Scientist: The target is antibiotic biosynthesis monooxygenase from Mycobacteriaceae: MSVTVMLELRFKPESVAEAREVFVRELAKTRGFKGANVIDVLVDEDDEAHWIIYEVWETVADDEAYRAFRAGDGKITDLPPLLAAPPVKTRYITTDV

The starting minibinder is: VSEETLDRFARAAARDEEEIEREMDEVGDEEEVTMAARYLIALLPSEQARRLARALRRWLRRR

Predicted starting complex, target first:
Amino acid sequence: MSVTVMLELRFKPESVAEAREVFVRELAKTRGFKGANVIDVLVDEDDEAHWIIYEVWETVADDEAYRAFRAGDGKITDLPPLLAAPPVKTRYITTDV
Amino acid sequence: VSEETLDRFARAAARDEEEIEREMDEVGDEEEVTMAARYLIALLPSEQARRLARALRRWLRRR
Repeated sequence: MSVTVMLELRFKPESVAEAREVFVRELAKTRGFKGANVIDVLVDEDDEAHWIIYEVWETVADDEAYRAFRAGDGKITDLPPLLAAPPVKTRYITTDV
Repeated sequence: VSEETLDRFARAAARDEEEIEREMDEVGDEEEVTMAARYLIALLPSEQARRLARALRRWLRRR
């Protein structure tokens, strides 16, 4: 069963250019993971420093394997200094309505 | 938020919830604790993320 993840990020205004570079580099890795079916960066049209990373994973296990990578060898040490606020991550399942 | 705080919380999250709360107490600053915890909750595997989330909720309630 696929899962959808939305990772909301709020960057310091002066750090947006660096954030783009970090995410170009790191999402190339993310897109290579098993089950990474959709990886999109959505930018608030009224605030270039406000992003949603929109992810669709084939299975929960695929998402968990990716998170394990980011907890270990895939740690992104140059991301936290760019943030103006804590990230918010929510994982969703699809429902029939 | 400092890299040291992130490392301490990540290490504690791999072990147990009580250890996480002790690390939060040592940092003390609510803004730094919340930023570090929320950052890791977004990145860690679900078990560790949930442990961190519970620890953060309990820590905030005690303040």

Colleague: All structures and outcomes here are computed predictions, untested by experiment.

Scientist: How would mutating the binder's tyrosine 39 to methionine change the interaction?

Colleague: It is predicted to weaken it greatly. Tyr39, in helix 3, hydrogen-bonds to the backbone of target Ile76 and rests against Leu79, Pro80, Leu83 and Pro87. With methionine, no reliable binding arrangement emerges.

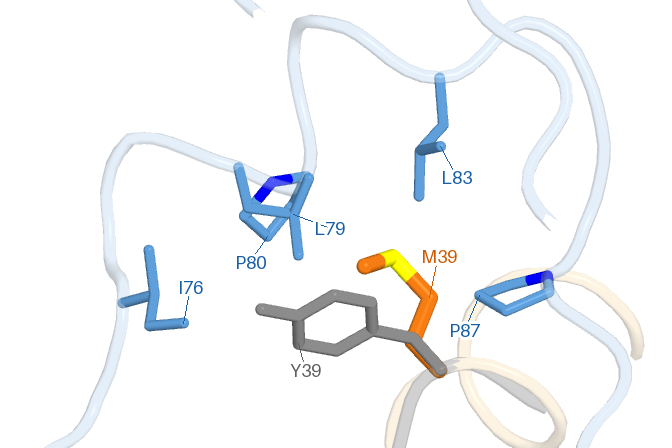
Tyrosine 39 to methionine, with the old side chain gray, the new one orange, and target Ile76, Leu79, Pro80, Leu83 and Pro87 blue. Here and below, any dashes link polar atoms that lie close in one sampled model; the description keeps to bonds found in a majority of the models.

Scientist: Is binding lost with tyrosine 39 to leucine?

Colleague: Yes, predicted binding declines sharply, and the binder's placement is again uncertain. Hydrophobicity alone seems insufficient for this nonpolar patch, which may need tyrosine's broad ring.

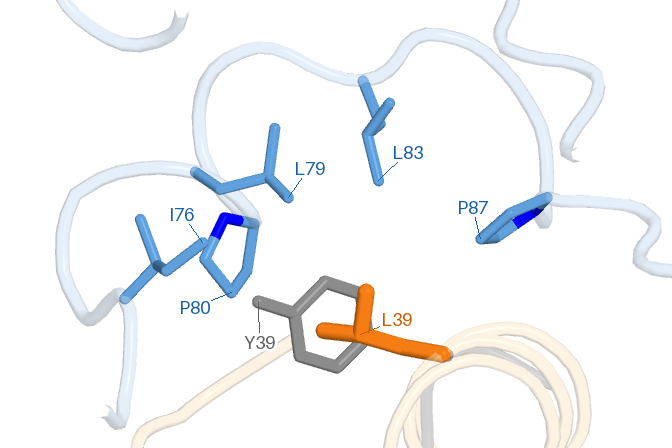
Tyrosine 39 to leucine, beside target Ile76, Leu79, Pro80, Leu83 and Pro87.

Scientist: Were the binder to carry leucine 43 to proline, how would it fare?

Colleague: Likely far worse than the parent sequence, with no dependable docking. Leu43 only grazes target Arg67 and Arg70, so the probable cause is proline distorting helix 3.

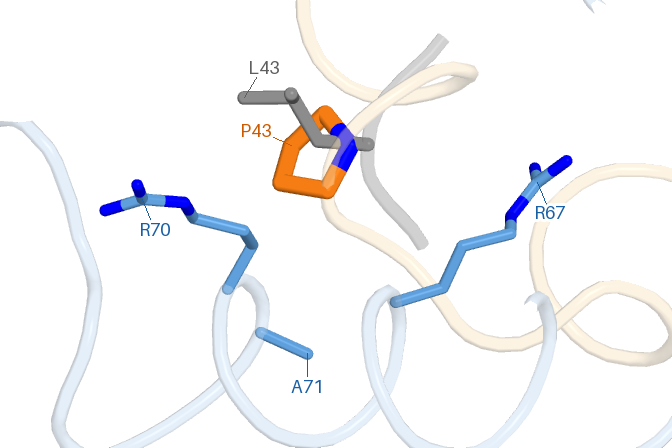
Leucine 43 to proline, overlaid on the earlier pose near target Arg67, Arg70 and Ala71.

Scientist: If we changed aspartate 7 to glutamate, would binding suffer?

Colleague: No, it is expected to hold steady. Either acid reaches from helix 1 to form a salt bridge with target Lys75. Asp7 stays.

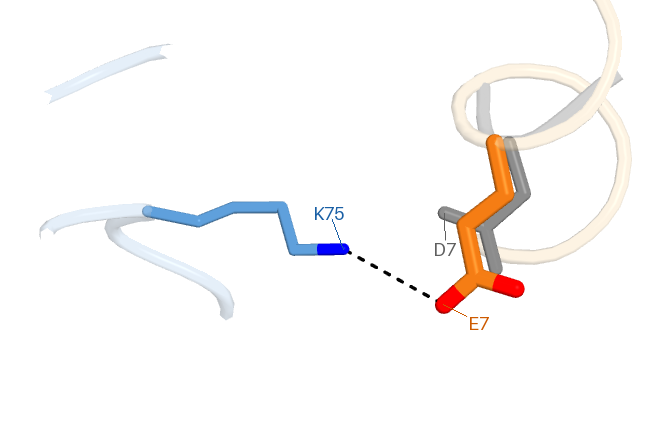
Aspartate 7 to glutamate, beside target Lys75.

Scientist: Does serine 46 to aspartate cost us anything?

Colleague: No, it gains predicted binding and becomes the parent sequence. Ser46, in helix 4, hydrogen-bonds to target Glu64 and Arg91. Aspartate keeps the backbone bond to Glu64 and forms a salt bridge with Arg91. The added attraction apparently outweighs lying against negatively charged Glu64 and losing binder Ala42's backbone hydrogen bond to target Lys89.

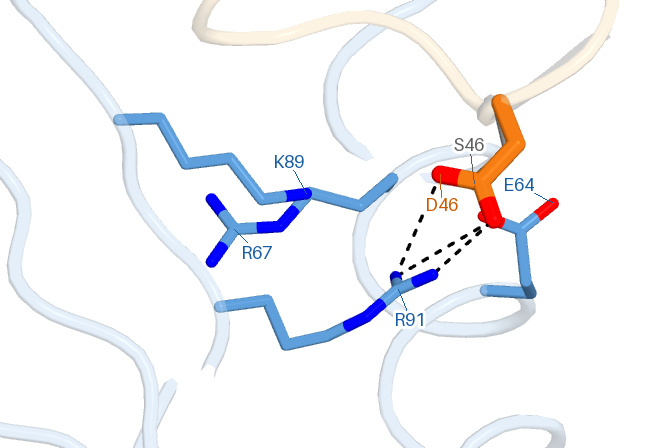
Serine 46 to aspartate, among target Glu64, Arg67, Lys89 and Arg91.

Scientist: Does arginine 38 to glutamate, together with aspartate 46 to serine, compromise binding?

Colleague: No, this mutant is predicted to match the parent sequence, which stays. Glu38 in helix 3 touches target Pro86 as arginine does, while Ser46 trades the salt bridge for its earlier hydrogen bonds. Glu38 may offset that reversal, though its contacts don't show how.

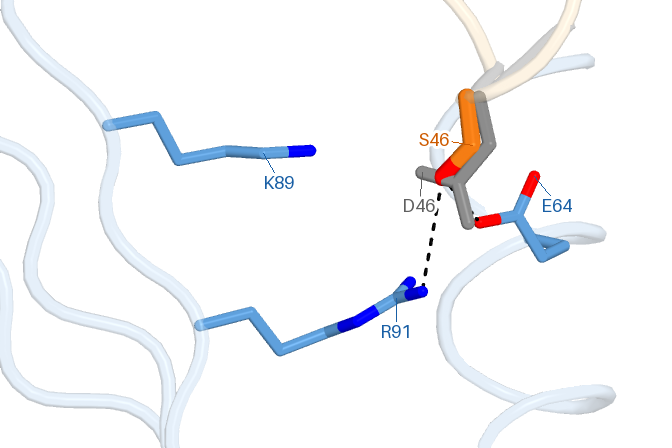
Aspartate 46 to serine, near target Glu64, Lys89 and Arg91.

Scientist: How would leucine 6 to phenylalanine plus tyrosine 39 to arginine change the interaction?

Colleague: It would be much weaker, by prediction. Leu6 in helix 1 meets target Pro80, and Tyr39 covers the nonpolar patch, but the mutant cannot be placed reliably. Losing tyrosine is the likelier culprit, although the two mutations aren't separated.

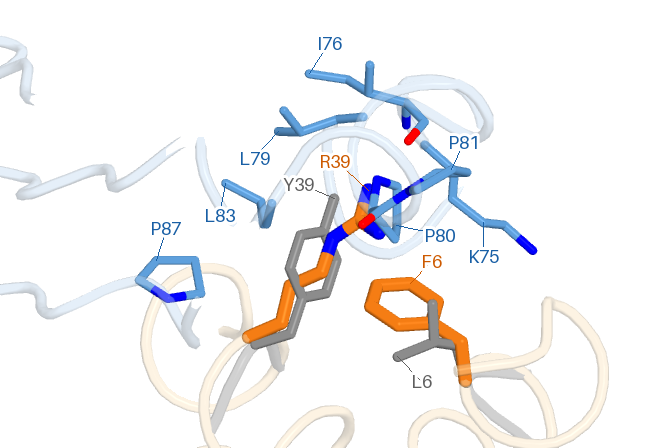
Leucine 6 to phenylalanine and tyrosine 39 to arginine, overlaid on the earlier pose near target Leu79, Pro80, Leu83 and Pro87.

Scientist: Is binding lost with threonine 34 to methionine?

Colleague: No, modelled binding is preserved. Thr34 in helix 3 just brushes target Pro86, and methionine finds no lasting contact, so little seems at stake. Threonine stays.

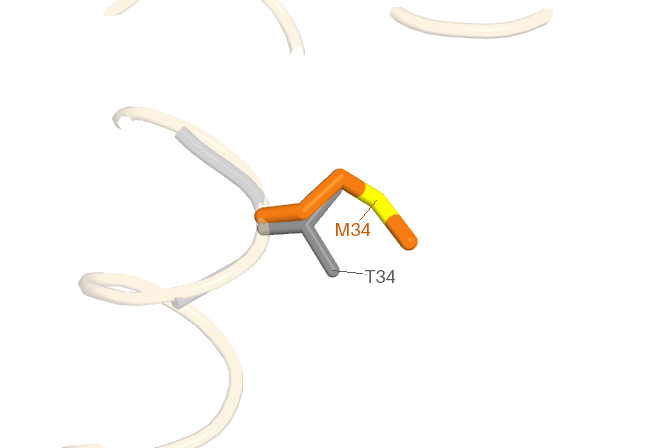
Threonine 34 to methionine, with no target residue close enough to draw.

Scientist: How would a binder carrying leucine 43 to methionine and leucine 44 to valine fare?

Colleague: Likely better than the parent sequence, so both carry forward. Leu43 skims target Arg67, whereas Met43 also lightly reaches Arg70, Ala71 and Ile76. In the binder's adjoining loop, Val44 keeps leucine's contact with target Ala71. The fit may be snugger, but neither mutation can take the credit alone.

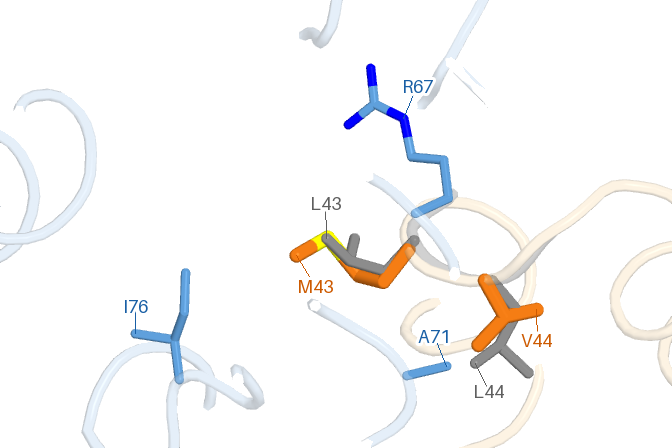
Leucine 43 to methionine and leucine 44 to valine, near target Arg67, Ala71 and Ile76.

Scientist: If we changed alanine 55 to valine, would binding suffer?

Colleague: No, it is predicted to hold steady. Neither residue at this helix 4 position consistently meets the target, and alanine remains.

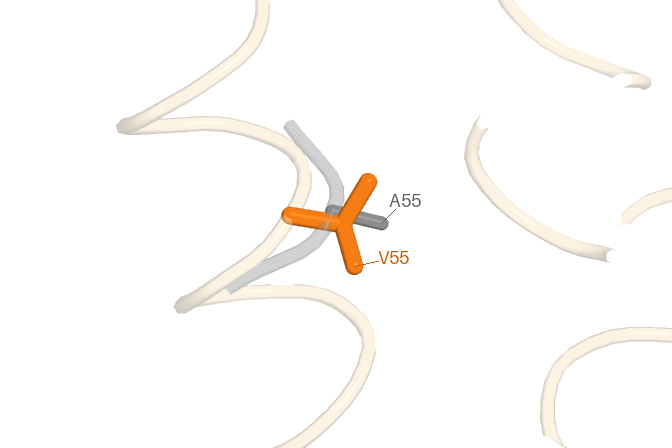
Alanine 55 to valine, with no target residue close enough to draw.

Scientist: Does aspartate 46 to leucine cost us anything?

Colleague: Yes, predicted binding drops. The backbone hydrogen bond to target Glu64 survives, but the packing against it and the Arg91 salt bridge go. A nonpolar side chain seems ill suited to these charged neighbours.

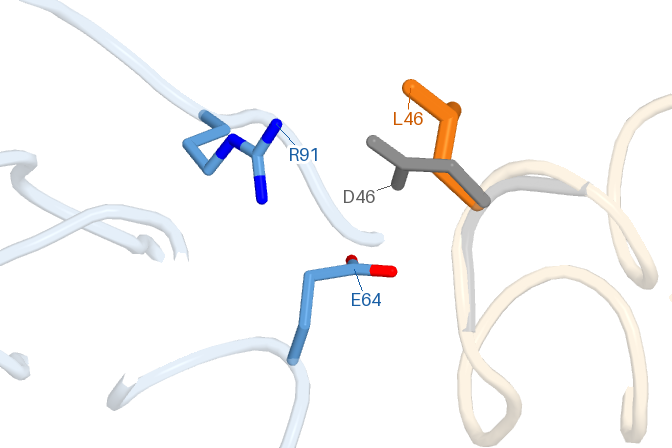
Aspartate 46 to leucine, beside target Glu64 and Arg91.

Scientist: Does methionine 35 to tyrosine compromise binding?

Colleague: No, computed binding matches the parent sequence, which is retained. Met35 in helix 3 lies against target Leu83, Ala85 and Pro86. Tyrosine keeps Ala85 and Pro86, its ring perhaps making up for missing Leu83.

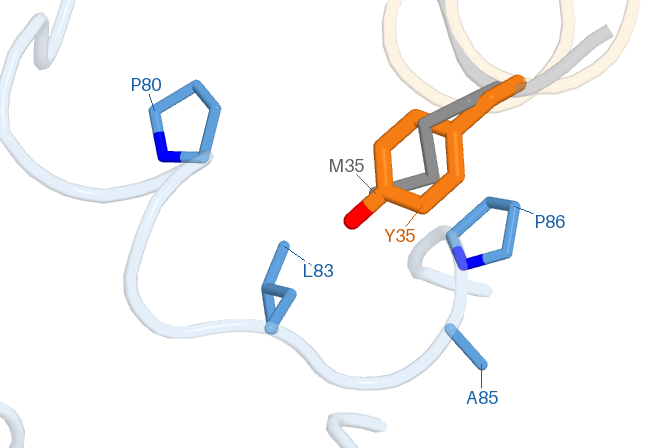
Methionine 35 to tyrosine, near target Pro80, Leu83, Ala85 and Pro86.

Scientist: How would proline 45 to tryptophan change the interaction?

Colleague: It is expected to weaken it severely. Pro45 sits in the binder's loop against Arg67 and Ala68 of a target helix, and tryptophan leaves no convincing bound arrangement. It may be too bulky, or the loop may need proline's rigidity.

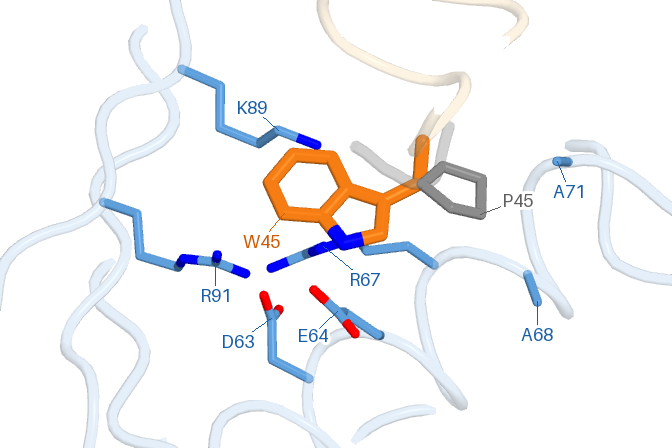
Proline 45 to tryptophan, near target Glu64, Arg67, Ala68 and Ala71.

Scientist: Is binding lost with methionine 35 to glutamate?

Colleague: Yes, predicted binding falls steeply. The binder shifts, and residue 35 leaves target Leu83, Ala85 and Pro86 for Pro80 and Pro81. Binder Tyr39 loses target Leu83 and Pro87 while gaining a hydrogen bond to Arg70's backbone, and binder Leu6 moves from target Pro80 to Lys75. The nonpolar patch probably disfavors a charge.

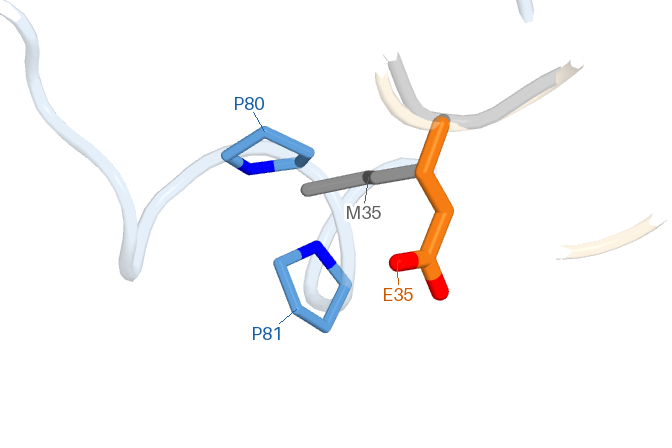
Methionine 35 to glutamate, with the old binder overlaid on the new pose near target Pro80 and Pro81.

Scientist: Were the binder to carry arginine 38 to phenylalanine, how would it fare?

Colleague: Likely far worse than the parent sequence. Yet both residues touch target Pro86, binder Tyr39 regains its hydrogen bond to target Ile76, and binder Met43 settles against target Arg70. The contacts don't explain this loss.

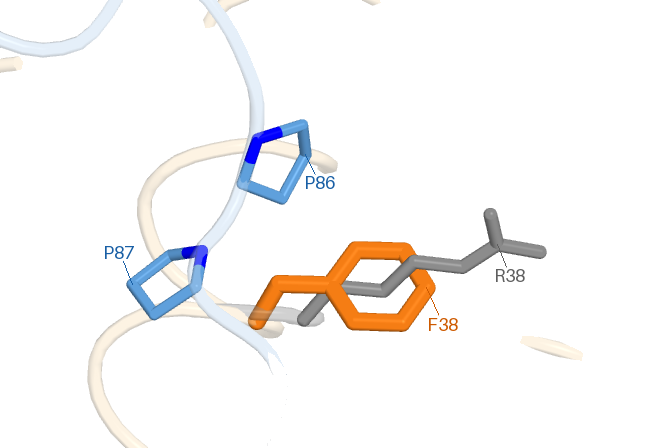
Arginine 38 to phenylalanine, beside target Pro86 and Pro87.

Scientist: If we changed aspartate 46 to phenylalanine, would binding suffer?

Colleague: Yes, it is predicted to suffer. The backbone bond to target Glu64 remains and binder Ala42 recovers its bond to target Lys89, but the Arg91 salt bridge disappears. As with leucine, removing the negative charge seems costly.

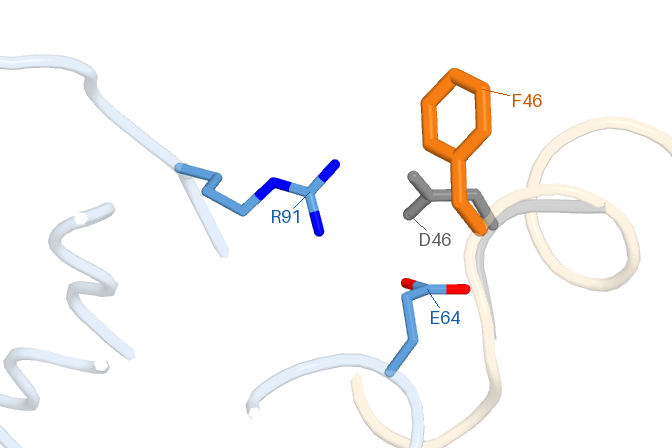
Aspartate 46 to phenylalanine, beside target Glu64 and Arg91.

Scientist: Does methionine 35 to phenylalanine cost us anything?

Colleague: No, it gains modelled binding and joins the parent sequence. Phenylalanine keeps the contacts with target Leu83, Ala85 and Pro86, and its rigid ring, lacking tyrosine's polar hydroxyl, plausibly covers them better.

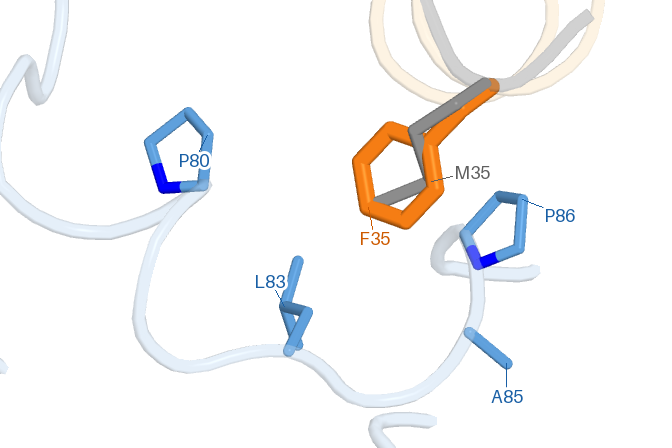
Methionine 35 to phenylalanine, near target Pro80, Leu83, Ala85 and Pro86.

Scientist: Does phenylalanine 35 to asparagine compromise binding?

Colleague: Yes, heavily, in the prediction. Asparagine gives up target Leu83, Ala85 and Pro86 without finding another stable partner, presumably being too short and polar.

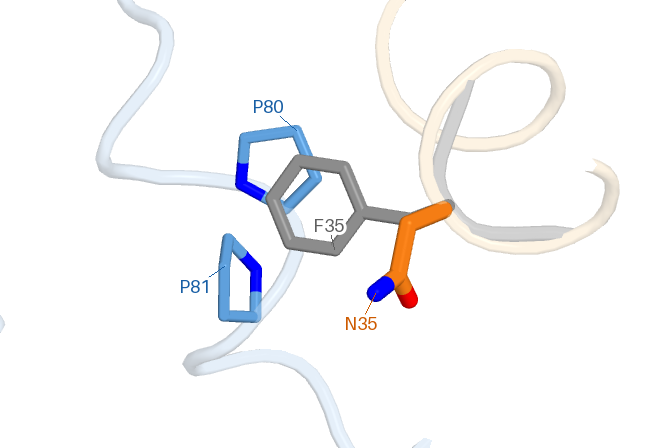
Phenylalanine 35 to asparagine, with the old binder overlaid on the new pose near target Pro80 and Pro81.

Scientist: How would aspartate 46 to glutamate change the interaction?

Colleague: It likely wouldn't change it, so aspartate stays. Glutamate keeps the backbone bond to target Glu64 and remains near its like charge, but lacks the Arg91 salt bridge. Negative charge in this area may therefore matter more than that particular pairing.

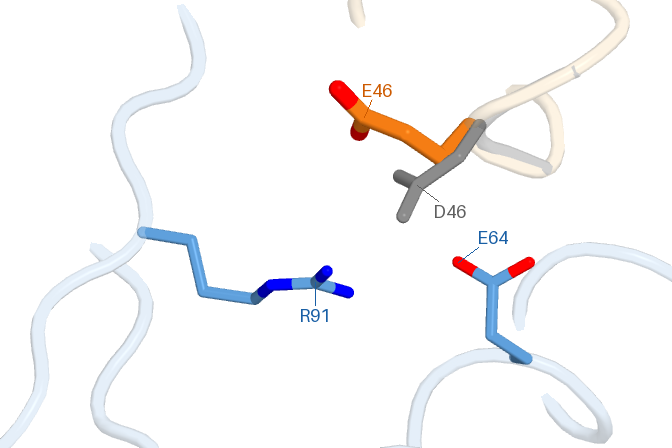
Aspartate 46 to glutamate, beside target Glu64 and Arg91.

Scientist: Which design comes out best?

Colleague: The one carrying Phe35, Met43, Val44 and Asp46. It is predicted to bind far better than the start, with a confidently modelled interface: VSEETLDRFARAAARDEEEIEREMDEVGDEEEVTFAARYLIAMVPDEQARRLARALRRWLRRR

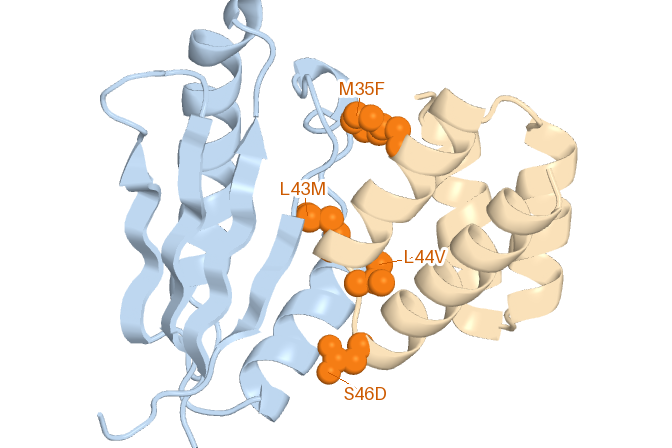
The final complex, with the target pale blue, the binder pale orange and side chains that differ from the start as orange spheres.

Scientist: What does this target want from a binder?

Colleague: The predictions favor aromatic rings on the target's nonpolar stretch from Leu79 to Pro87: tyrosine at binder position 39 and phenylalanine at 35, where methionine and tyrosine are workable. They also favor Pro45 against the target helix, Met43 and Val44 as a pair, and an acid at 46 near target Arg91. In the binder's helix 1, Leu6 meets target Pro80, and either acid at 7 pairs with target Lys75. The mutations at binder positions 34 and 55 make little difference.

They disfavor replacing the binder's Tyr39, even with leucine or methionine, and putting glutamate or asparagine at 35, phenylalanine at 38, proline at 43, tryptophan at 45 or a nonpolar side chain at 46.